Scientist: The target is a single-stranded DNA-binding protein from Mucilaginibacter: MLNRNTVNKVILMGYISNAPRWHKVESQLFLCFTLVTTERIKTVGEQQVHEEQHKVSVPANLADADVLVKGTTLYLQGRLQTKMVLDENKVRHYRSEIVALGIEPIEIKTPVLAQTAIH

The starting binder is a nanobody, numbered sequentially along its chain: QVQLVESGGGLVQAGGSLRLSCAASGSISNINSTGWYRQAPGKQRELVATIYSLGSIYYADSVKGRFTISRDNAKNTVYLQMNSLKPEDTAVYYCRHTALVGDEPYDYWGQGTQVTVSS

In silico complex, binder last:
């Protein structure tokens, strides 16, 4: 028995950027999509907005397809999972994805109504 | 084991109101969402409304403005107030919880309560 404890937890808040698709892996069904998060990254002498794309798989028992649609903003708790895929040349490719364990749509509130800039 | 018990269904005339209740027997920690689903004869089960752990709420378009989901944490109960009922609301209504148990996602379903709306 291993007597070491580790942590594999991911917390993200972002939006679904593509139409979710159903995908079956070893008889288990998942709703899959890309979640986009944005952040400011400082490089040498400047700040830039960076978008990070995260591959997300939601187990079917957590997935409400009417809720999880392109454009939905989400709060997500999950874990990282690395998948190995062989291509037609038997070369190994490793791809990271996030398996959702908890997911909730988030309403983005605008605290100040945009005053129309009609001038 | 956790059991969900729905109550409040029955026969009502069009334009009337009913309030459904979903009470959990036993303790469920780490609840992600509580939702109401309905299934009419010969149709697939459809999502009606969901309330999430952080308070976000979803309503299906067919019930917006007529139905209200709410939660009473002191009673460990979720309600669906159904106003301005229509014959097309006739269905068996099911309560569903989604939760994490030992870092595994689970969902729990009630046995359902019949709602019949006469014209």
């Amino acid at each position: 028995m291993l007597n070491r404890n580790t942590v594999n937890k991911v917390i993200l808040m972002g939006y679904i950027s593509n139409a979710p698709r159903w995908h079956k892996v070893e008889s288990q069904l998942f709703l899959c999509f890309t979640l986009v998060t944005t952040e400011r990254i400082k490089t040498v002498g400047e700040q830039q907005v960076h978008e990070e794309q995260h591959k997300v798989s939601v187990p079917a028992n957590l997935a409400d397809a009417d809720v999880l649609v392109k454009g939905t903003t989400l709060y997500l708790q999950g874990r990282l999972q690395t998948k190995m895929v062989l291509d037609e040349n038997k070369v190994r490719h490793y791809r990271s994805e996030i398996v959702a364990l908890g997911i909730e749509p988030i309403e983005i509130k605008t605290p100040v109504l945009a005053q129309t800039a009609i001038h | 084991q956790v059991q969900l018990v729905e109550s409040g269904g029955g026969l009502v005339q069009a334009g009337g109101s009913l309030r459904l209740s979903c009470a959990a027997s036993g303790s469920i920690s780490n609840i992600n969402s509580t939702g109401w689903y309905r299934q009419a004869p010969g149709k697939q089960r459809e999502l009606v409304a969901t309330i999430y752990s952080l308070g976000s709420i979803y309503y299906a378009d067919s019930v917006k403005g007529r139905f209200t989901i709410s939660r009473d944490n002191a009673k460990n109960t979720v309600y669906l107030q159904m106003n301005s009922l229509k014959p097309e609301d006739t269905a068996v209504y099911y309560c569903r919880h989604t939760a994490l148990v030992g870092d595994e996602p689970y969902d729990y379903w009630g046995q359902g309560t019949q709602v019949t709306v006469s014209s």

Every structure and binding outcome we discuss is computed, not measured.

The first round is N32L/L100Y. Binder Asn32 in CDR1 hydrogen-bonds to the backbone of target Ile103, and binder Leu100 in CDR3 rests against target Leu101. Should I expect this pair to leave binding intact, or change it?

Colleague: Expect a large change for the worse. The variant has no reliable placement on the target, so we keep the starting design as the baseline. Leucine cannot make asparagine's side-chain hydrogen bond, and tyrosine may be too bulky, but either change could be responsible.

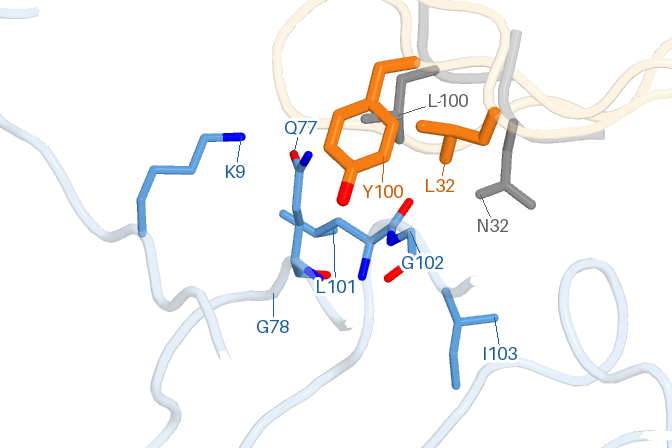
N32L/L100Y near target Leu101 and Ile103, with old side chains gray, new ones orange and target residues blue. Throughout, dashed lines are the polar contacts of just the one model drawn; some don't hold up in repeat predictions, and the text doesn't count them.

Scientist: Binder Ser53 in CDR2 hydrogen-bonds to target Glu104. Briefly, how does S53H change predicted binding?

Colleague: It boosts predicted binding, and S53H joins the baseline. The histidine only grazes target Glu104, while binder Tyr58 gains contact with target Asp66, and binder Pro105 with target Asn61. Any benefit may come from how the wider interface settles.

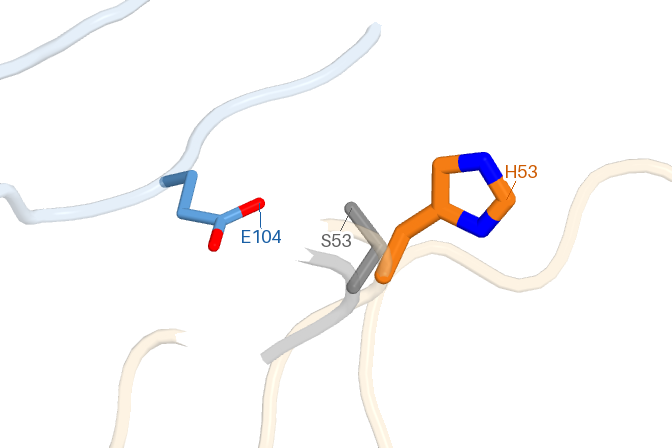
S53H beside target Glu104.

Scientist: Binder Asp107 in CDR3 lies against target Asn61. True or false: D107R is predicted to bind less tightly than the baseline.

Colleague: False; it is predicted to bind more tightly, and we carry it forward. Arginine keeps that contact and hydrogen-bonds to the backbone of target Ala60 and Ala63. Binder Tyr52 gains a bond to target Asp64 and binder Thr98 meets target Leu62, though binder Gly55 and Arg96 lose hydrogen bonds. A long, positive side chain probably suits these backbone carbonyls and the nearby acid better than aspartate does.

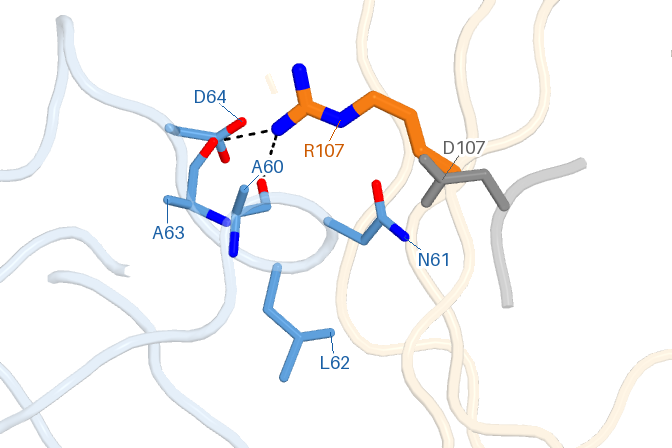
D107R with target Ala60 through Asp64.

Scientist: Next is L54D/Y58F/L100M/Y106W. In CDR2, Leu54 touches target Tyr75 and Glu104, bonding to the latter through its backbone, and Tyr58 touches target Val67. In CDR3, Leu100 meets target Leu101 and Tyr106 skims target Asn61. Is predicted binding increased, decreased or unchanged?

Colleague: Sharply decreased, with no dependable complex predicted. Placing aspartate beside target Glu104 could cause repulsion, although this round cannot separate the four changes.

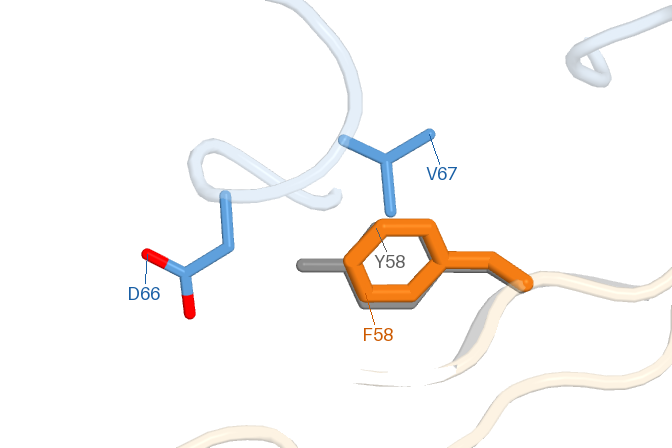
Y58F near target Asp66 and Val67, overlaid on the earlier design's pose.

Scientist: Y106E alone replaces the binder tyrosine that skims target Asn61. Should I expect binding to stay intact, or change?

Colleague: Expect it to stay about the same, so the baseline stands. Glutamate also only brushes target Asn61, and a backbone bond to target Glu104 shifts from binder His53 to Gly55. This side chain seems to contribute little to the interface.

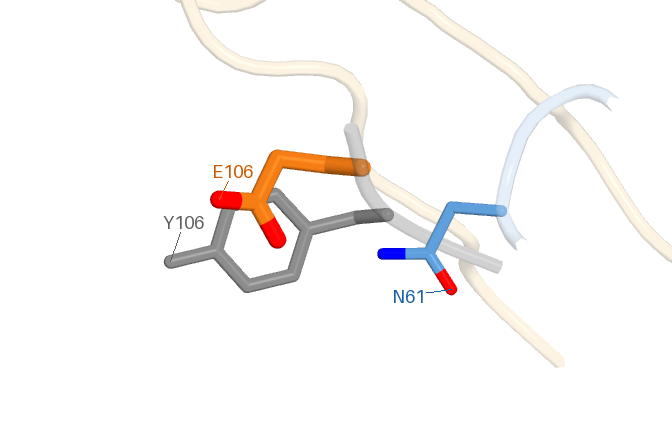
Y106E beside target Asn61.

Scientist: Binder Ser56 in CDR2 hydrogen-bonds to target Glu104 and the backbone of target Pro105, and nestles against that proline. What does S56L do to modelled binding?

Colleague: It severely erodes modelled binding, leaving no trustworthy bound arrangement. Leucine removes the hydroxyl and adds bulk, so this spot probably needs a small, polar side chain.

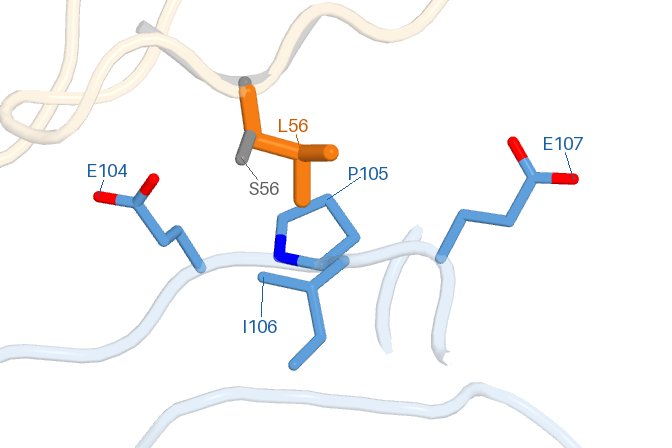
S56L near target Glu104 and Pro105, overlaid on the earlier design's pose.

Scientist: T98S/P105F/Y106E/R107T alters CDR3. Binder Thr98 touches target Leu62; binder Pro105 sits against target Pro59, Asn61 and Leu62; binder Tyr106 skims target Asn61; and binder Arg107 bonds to the target backbone. True or false: this variant is predicted to bind less tightly than the baseline.

Colleague: True, far less tightly, and the prediction finds no convincing placement. Losing the arginine's reach or the proline's fit could explain it, but neither is isolated here.

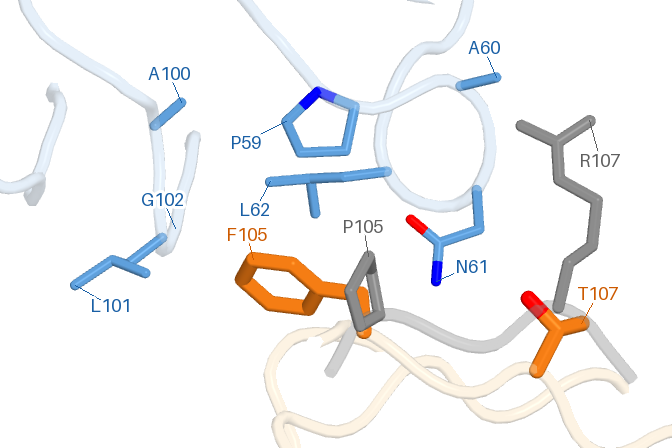
P105F/R107T near target Pro59, Ala60, Asn61 and Leu62.

Scientist: R107Y replaces the binder arginine that touches target Asn61 and bonds to the backbone of target Ala60 and Ala63. How would you classify its effect on predicted binding?

Colleague: Predicted binding is decreased, so arginine stays. Tyrosine leans on target Asn61 and Leu62 without those backbone bonds. Other contacts shift: binder Leu100 reaches target Gln77, for example, while binder Tyr52 loses its bond to target Asp64. An aromatic surface apparently cannot replace arginine's hydrogen bonding and charge.

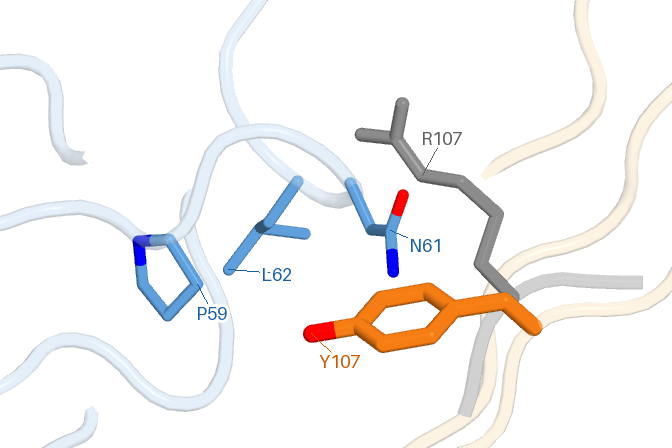
R107Y near target Asn61 and Leu62, with the old binder overlaid on the new pose.

Scientist: Binder Leu54 lies against target Tyr75 and Glu104, with a backbone bond to that glutamate. Should I expect L54H to preserve binding, or change it?

Colleague: Expect it to roughly preserve binding; the baseline keeps leucine. Histidine retains those contacts and adds a hydrogen bond to target Glu104, while binder His53 loses its backbone bond there. The gain and loss may cancel.

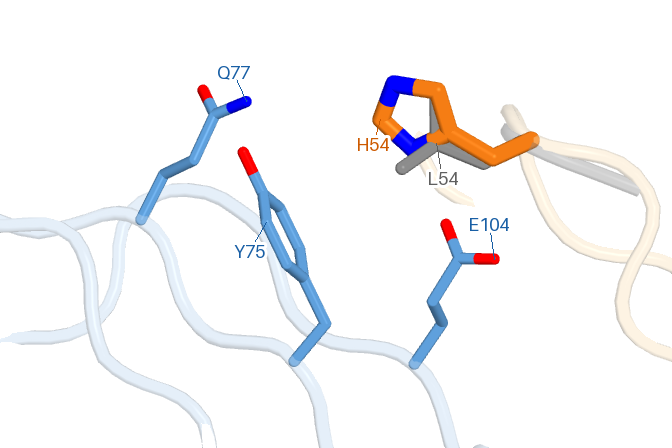
L54H with target Tyr75, Gln77 and Glu104.

Scientist: Binder His53 now bonds to target Glu104 through its backbone. How does the reversal H53S affect predicted binding?

Colleague: It leaves predicted binding about as is, and histidine stays. Serine keeps the backbone bond and adds a side-chain bond to the same glutamate. Histidine's earlier advantage does not show in this background, and the contacts do not explain why.

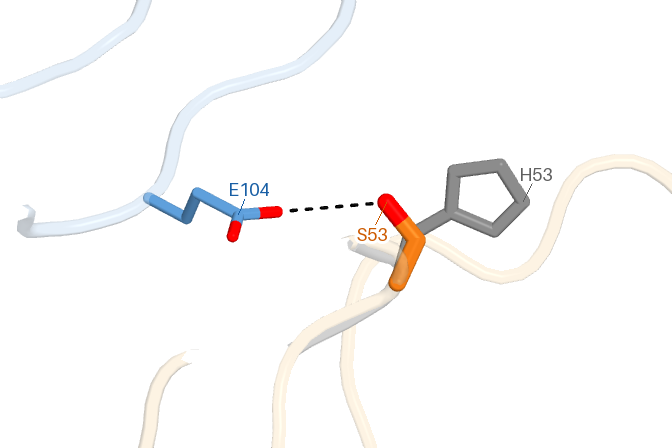
H53S beside target Glu104.

Scientist: Now T98L/L100F/P105K/Y106Q. Binder Thr98 and Leu100 touch target Leu62 and Leu101 respectively, binder Pro105 fits against target Pro59, Asn61 and Leu62, and binder Tyr106 grazes target Asn61. True or false: predicted binding is weaker than the baseline's.

Colleague: True, it is predicted to be much weaker, with no clear docking position. Larger or charged side chains may fit poorly on this mostly nonpolar patch, though no single change can be blamed.

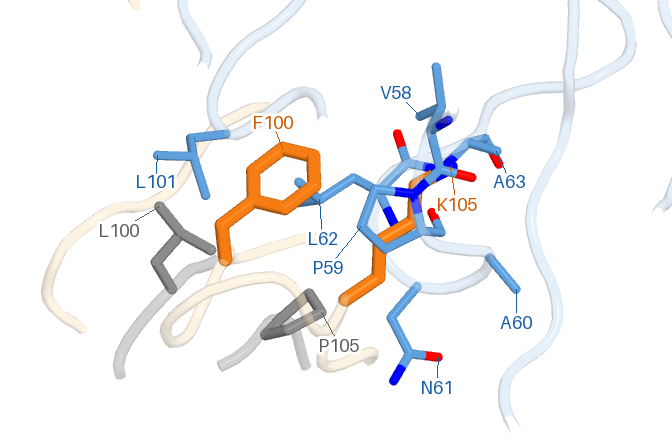
L100F/P105K near target Pro59, Leu62 and Leu101, overlaid on the earlier design's pose.

Scientist: Binder Asn32 bonds to the backbone of target Ile103, and binder Thr98 touches target Leu62. Classify predicted binding with N32R/T98S as increased, decreased or unchanged.

Colleague: Increased in the prediction, and both changes enter the baseline. Binder Arg32 lies along target Leu62 and bonds to the backbone of target Leu101. Binder Ser98 keeps the contact with target Leu62 and adds a bond to the backbone of target Asn61. Each pairs packing with a hydrogen bond, which plausibly helps, but their contributions cannot be separated.

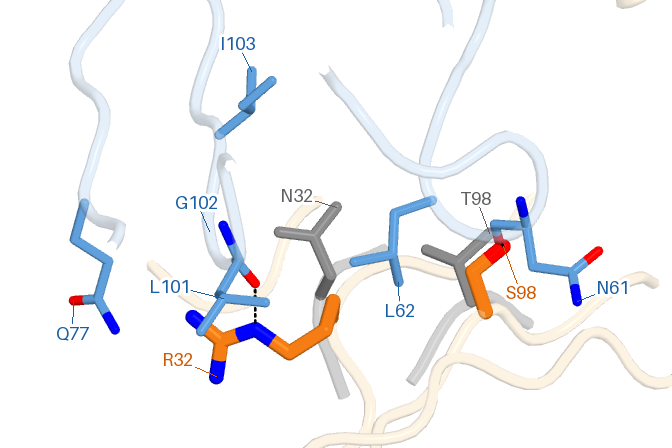
N32R/T98S with target Asn61, Leu62, Leu101 and Ile103.

Scientist: Binder Leu54 still touches target Tyr75 and Glu104 and makes its backbone bond to the latter. Should I expect L54M to leave binding intact, or change it?

Colleague: Expect a change, much for the worse. Methionine touches the same residues, but the backbone bond is gone. Leucine and histidine both keep it, so the side chain may matter for how it seats the loop's backbone.

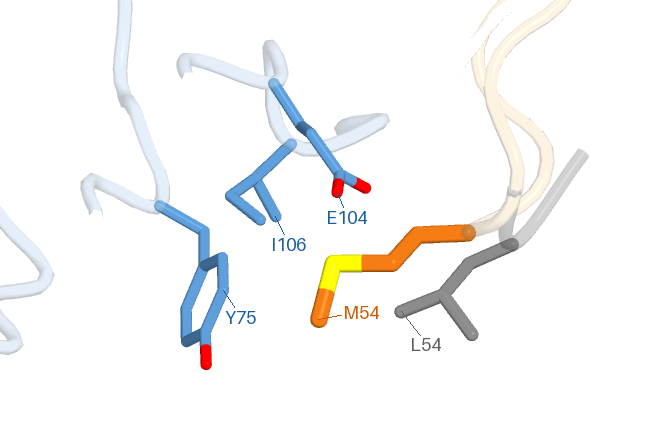
L54M near target Tyr75 and Glu104, with the old binder overlaid on the new pose.

Scientist: Binder His53 contacts target Glu104 through a backbone bond. How does H53D alter computed binding?

Colleague: Computed binding stays much as it is, and so does the baseline. Aspartate makes only glancing contact with target Glu104. With serine also tolerated in the reversal, this position looks fairly permissive.

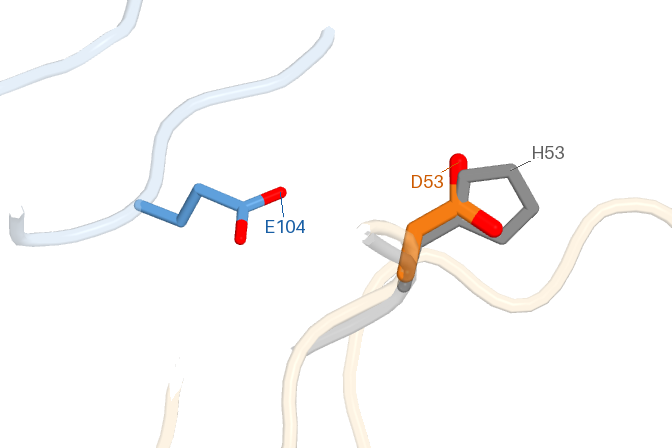
H53D beside target Glu104.

Scientist: Binder Pro105 sits against target Pro59, Asn61 and Leu62, and its backbone bonds to that asparagine. True or false: P105F alone is predicted to bind less tightly than the baseline.

Colleague: True, far less tightly, and no credible complex is predicted. Proline is compact and restricts the backbone, so phenylalanine probably crowds the site or lets CDR3 lose its shape.

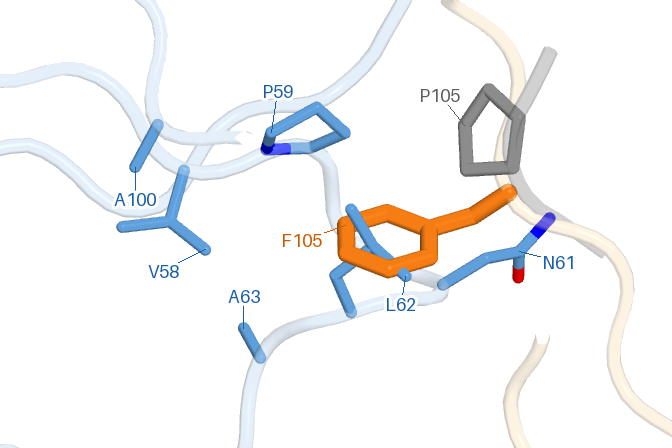
P105F near target Pro59, Asn61 and Leu62, overlaid on the earlier design's pose.

Scientist: Consider S33K/Y52H/S98A/R107F. Binder Ser33 in CDR1 brushes target Asp64, while binder Tyr52 bonds to it and touches target Glu104 and Pro105. Binder Ser98 and Arg107 bond to the backbone of target Asn61, and the arginine now also forms a salt bridge with target Asp64. Does predicted binding increase, decrease or hold?

Colleague: Predicted binding decreases greatly, without a reliable placement. Alanine and phenylalanine cannot make the side-chain bonds they replace, a plausible cause, though the other changes may contribute.

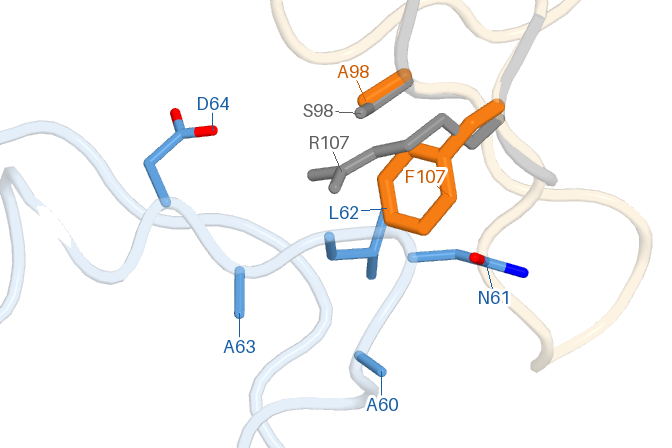
S98A/R107F near target Asn61 through Asp64, overlaid on the earlier design's pose.

Scientist: In T34S/I57T/D103G/Y106E, binder Thr34, Ile57 and Asp103, one in each CDR, have no consistent target contact, and binder Tyr106 skims target Asn61. Should I expect binding to stay intact, or change?

Colleague: Expect a change for the better; all four join the baseline. The new residues engage the target no more than the old ones, and binder Pro105 loses its packing against target Asn61, so contacts do not explain the gain. Y106E alone is about neutral on an earlier baseline. An effect on loop shape is possible, but only a guess.

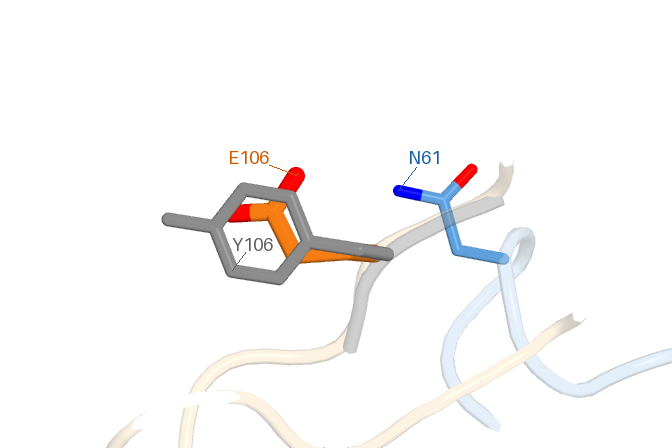
Y106E beside target Asn61.

Scientist: Take R32M/Y52H/G55R/A99G. Binder Arg32 touches target Leu62 and bonds to the backbone of target Leu101; binder Tyr52 bonds to target Asp64 and touches target Pro105. Binder Gly55 and Ala99 graze target Glu104 and Leu62 respectively. What happens to predicted binding?

Colleague: Predicted binding erodes badly, and the nanobody sits differently. Binder Met32 meets target Asn61, binder His52 meets target Leu62, and binder Gly99 has no lasting contact. Binder Arg55 forms a salt bridge with target Asp64, bonds to the backbone of target Leu62 and touches target Ile103. These contacts apparently cannot compensate for losing the earlier arrangement.

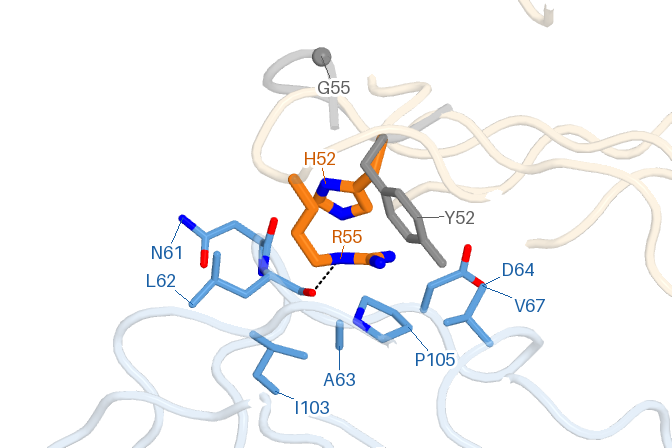
Y52H/G55R near target Leu62, Asp64 and Ile103, with the old binder overlaid on the new pose.

Scientist: Binder Tyr52 engages target Asp64 and Pro105, and binder Leu54 engages target Tyr75 and Glu104. True or false: Y52I/L54I is predicted to bind less tightly than the baseline.

Colleague: True, much less tightly, with no well-defined complex predicted. Isoleucine lacks tyrosine's hydroxyl, and its branching near the backbone could distort CDR2. Either change, or both, may be responsible.

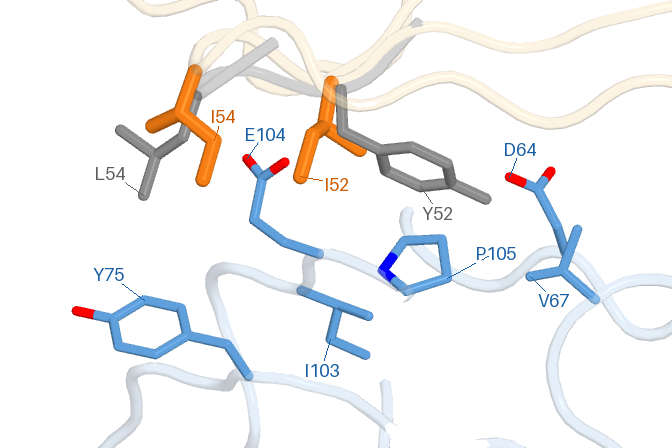
Y52I/L54I near target Asp64, Tyr75 and Glu104, overlaid on the earlier design's pose.

Scientist: Which design comes out best overall?

Colleague: The one carrying N32R/T34S/S53H/I57T/T98S/D103G/Y106E/D107R, which has a confidently modelled interface and is predicted to bind far better than the start: QVQLVESGGGLVQAGGSLRLSCAASGSISNIRSSGWYRQAPGKQRELVATIYHLGSTYYADSVKGRFTISRDNAKNTVYLQMNSLKPEDTAVYYCRHSALVGGEPERYWGQGTQVTVSS

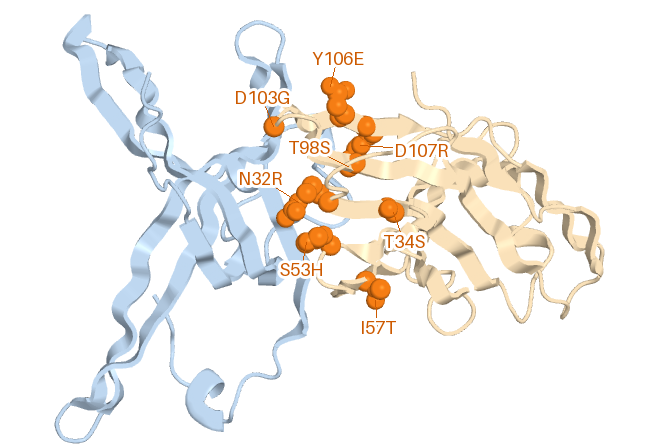
The whole final complex, with the target pale blue, the binder pale orange and side chains that differ from the start as orange spheres.

Scientist: What does this target want from a binder?

Colleague: The predictions favor a grip on two regions. At the target strand carrying Glu104 and Pro105, they favor a small, polar serine at binder position 56, and a residue at 54 that preserves the backbone bond, such as leucine or histidine. Around the target's short helix and Asp64, they favor arginine at binder position 107 for hydrogen bonds and a salt bridge, and compact proline at 105.

Binder Arg32 and Ser98 are favored as a pair, touching target Leu62 while bonding to the target backbone. Binder Tyr37, Tyr52 and Arg96 supply polar partners for target Asp64, and binder Tyr58 and Leu100 cover nonpolar surface, though none is tested alone. Binder positions 53 and 106 allow more freedom.

The predictions disfavor leucine at binder position 56, methionine at 54, phenylalanine at 105, and tyrosine or aspartate at 107. They also mostly disfavor replacing several close contacts at once, so the safer course is to keep the existing fit while adding hydrogen bonds to the target's exposed backbone.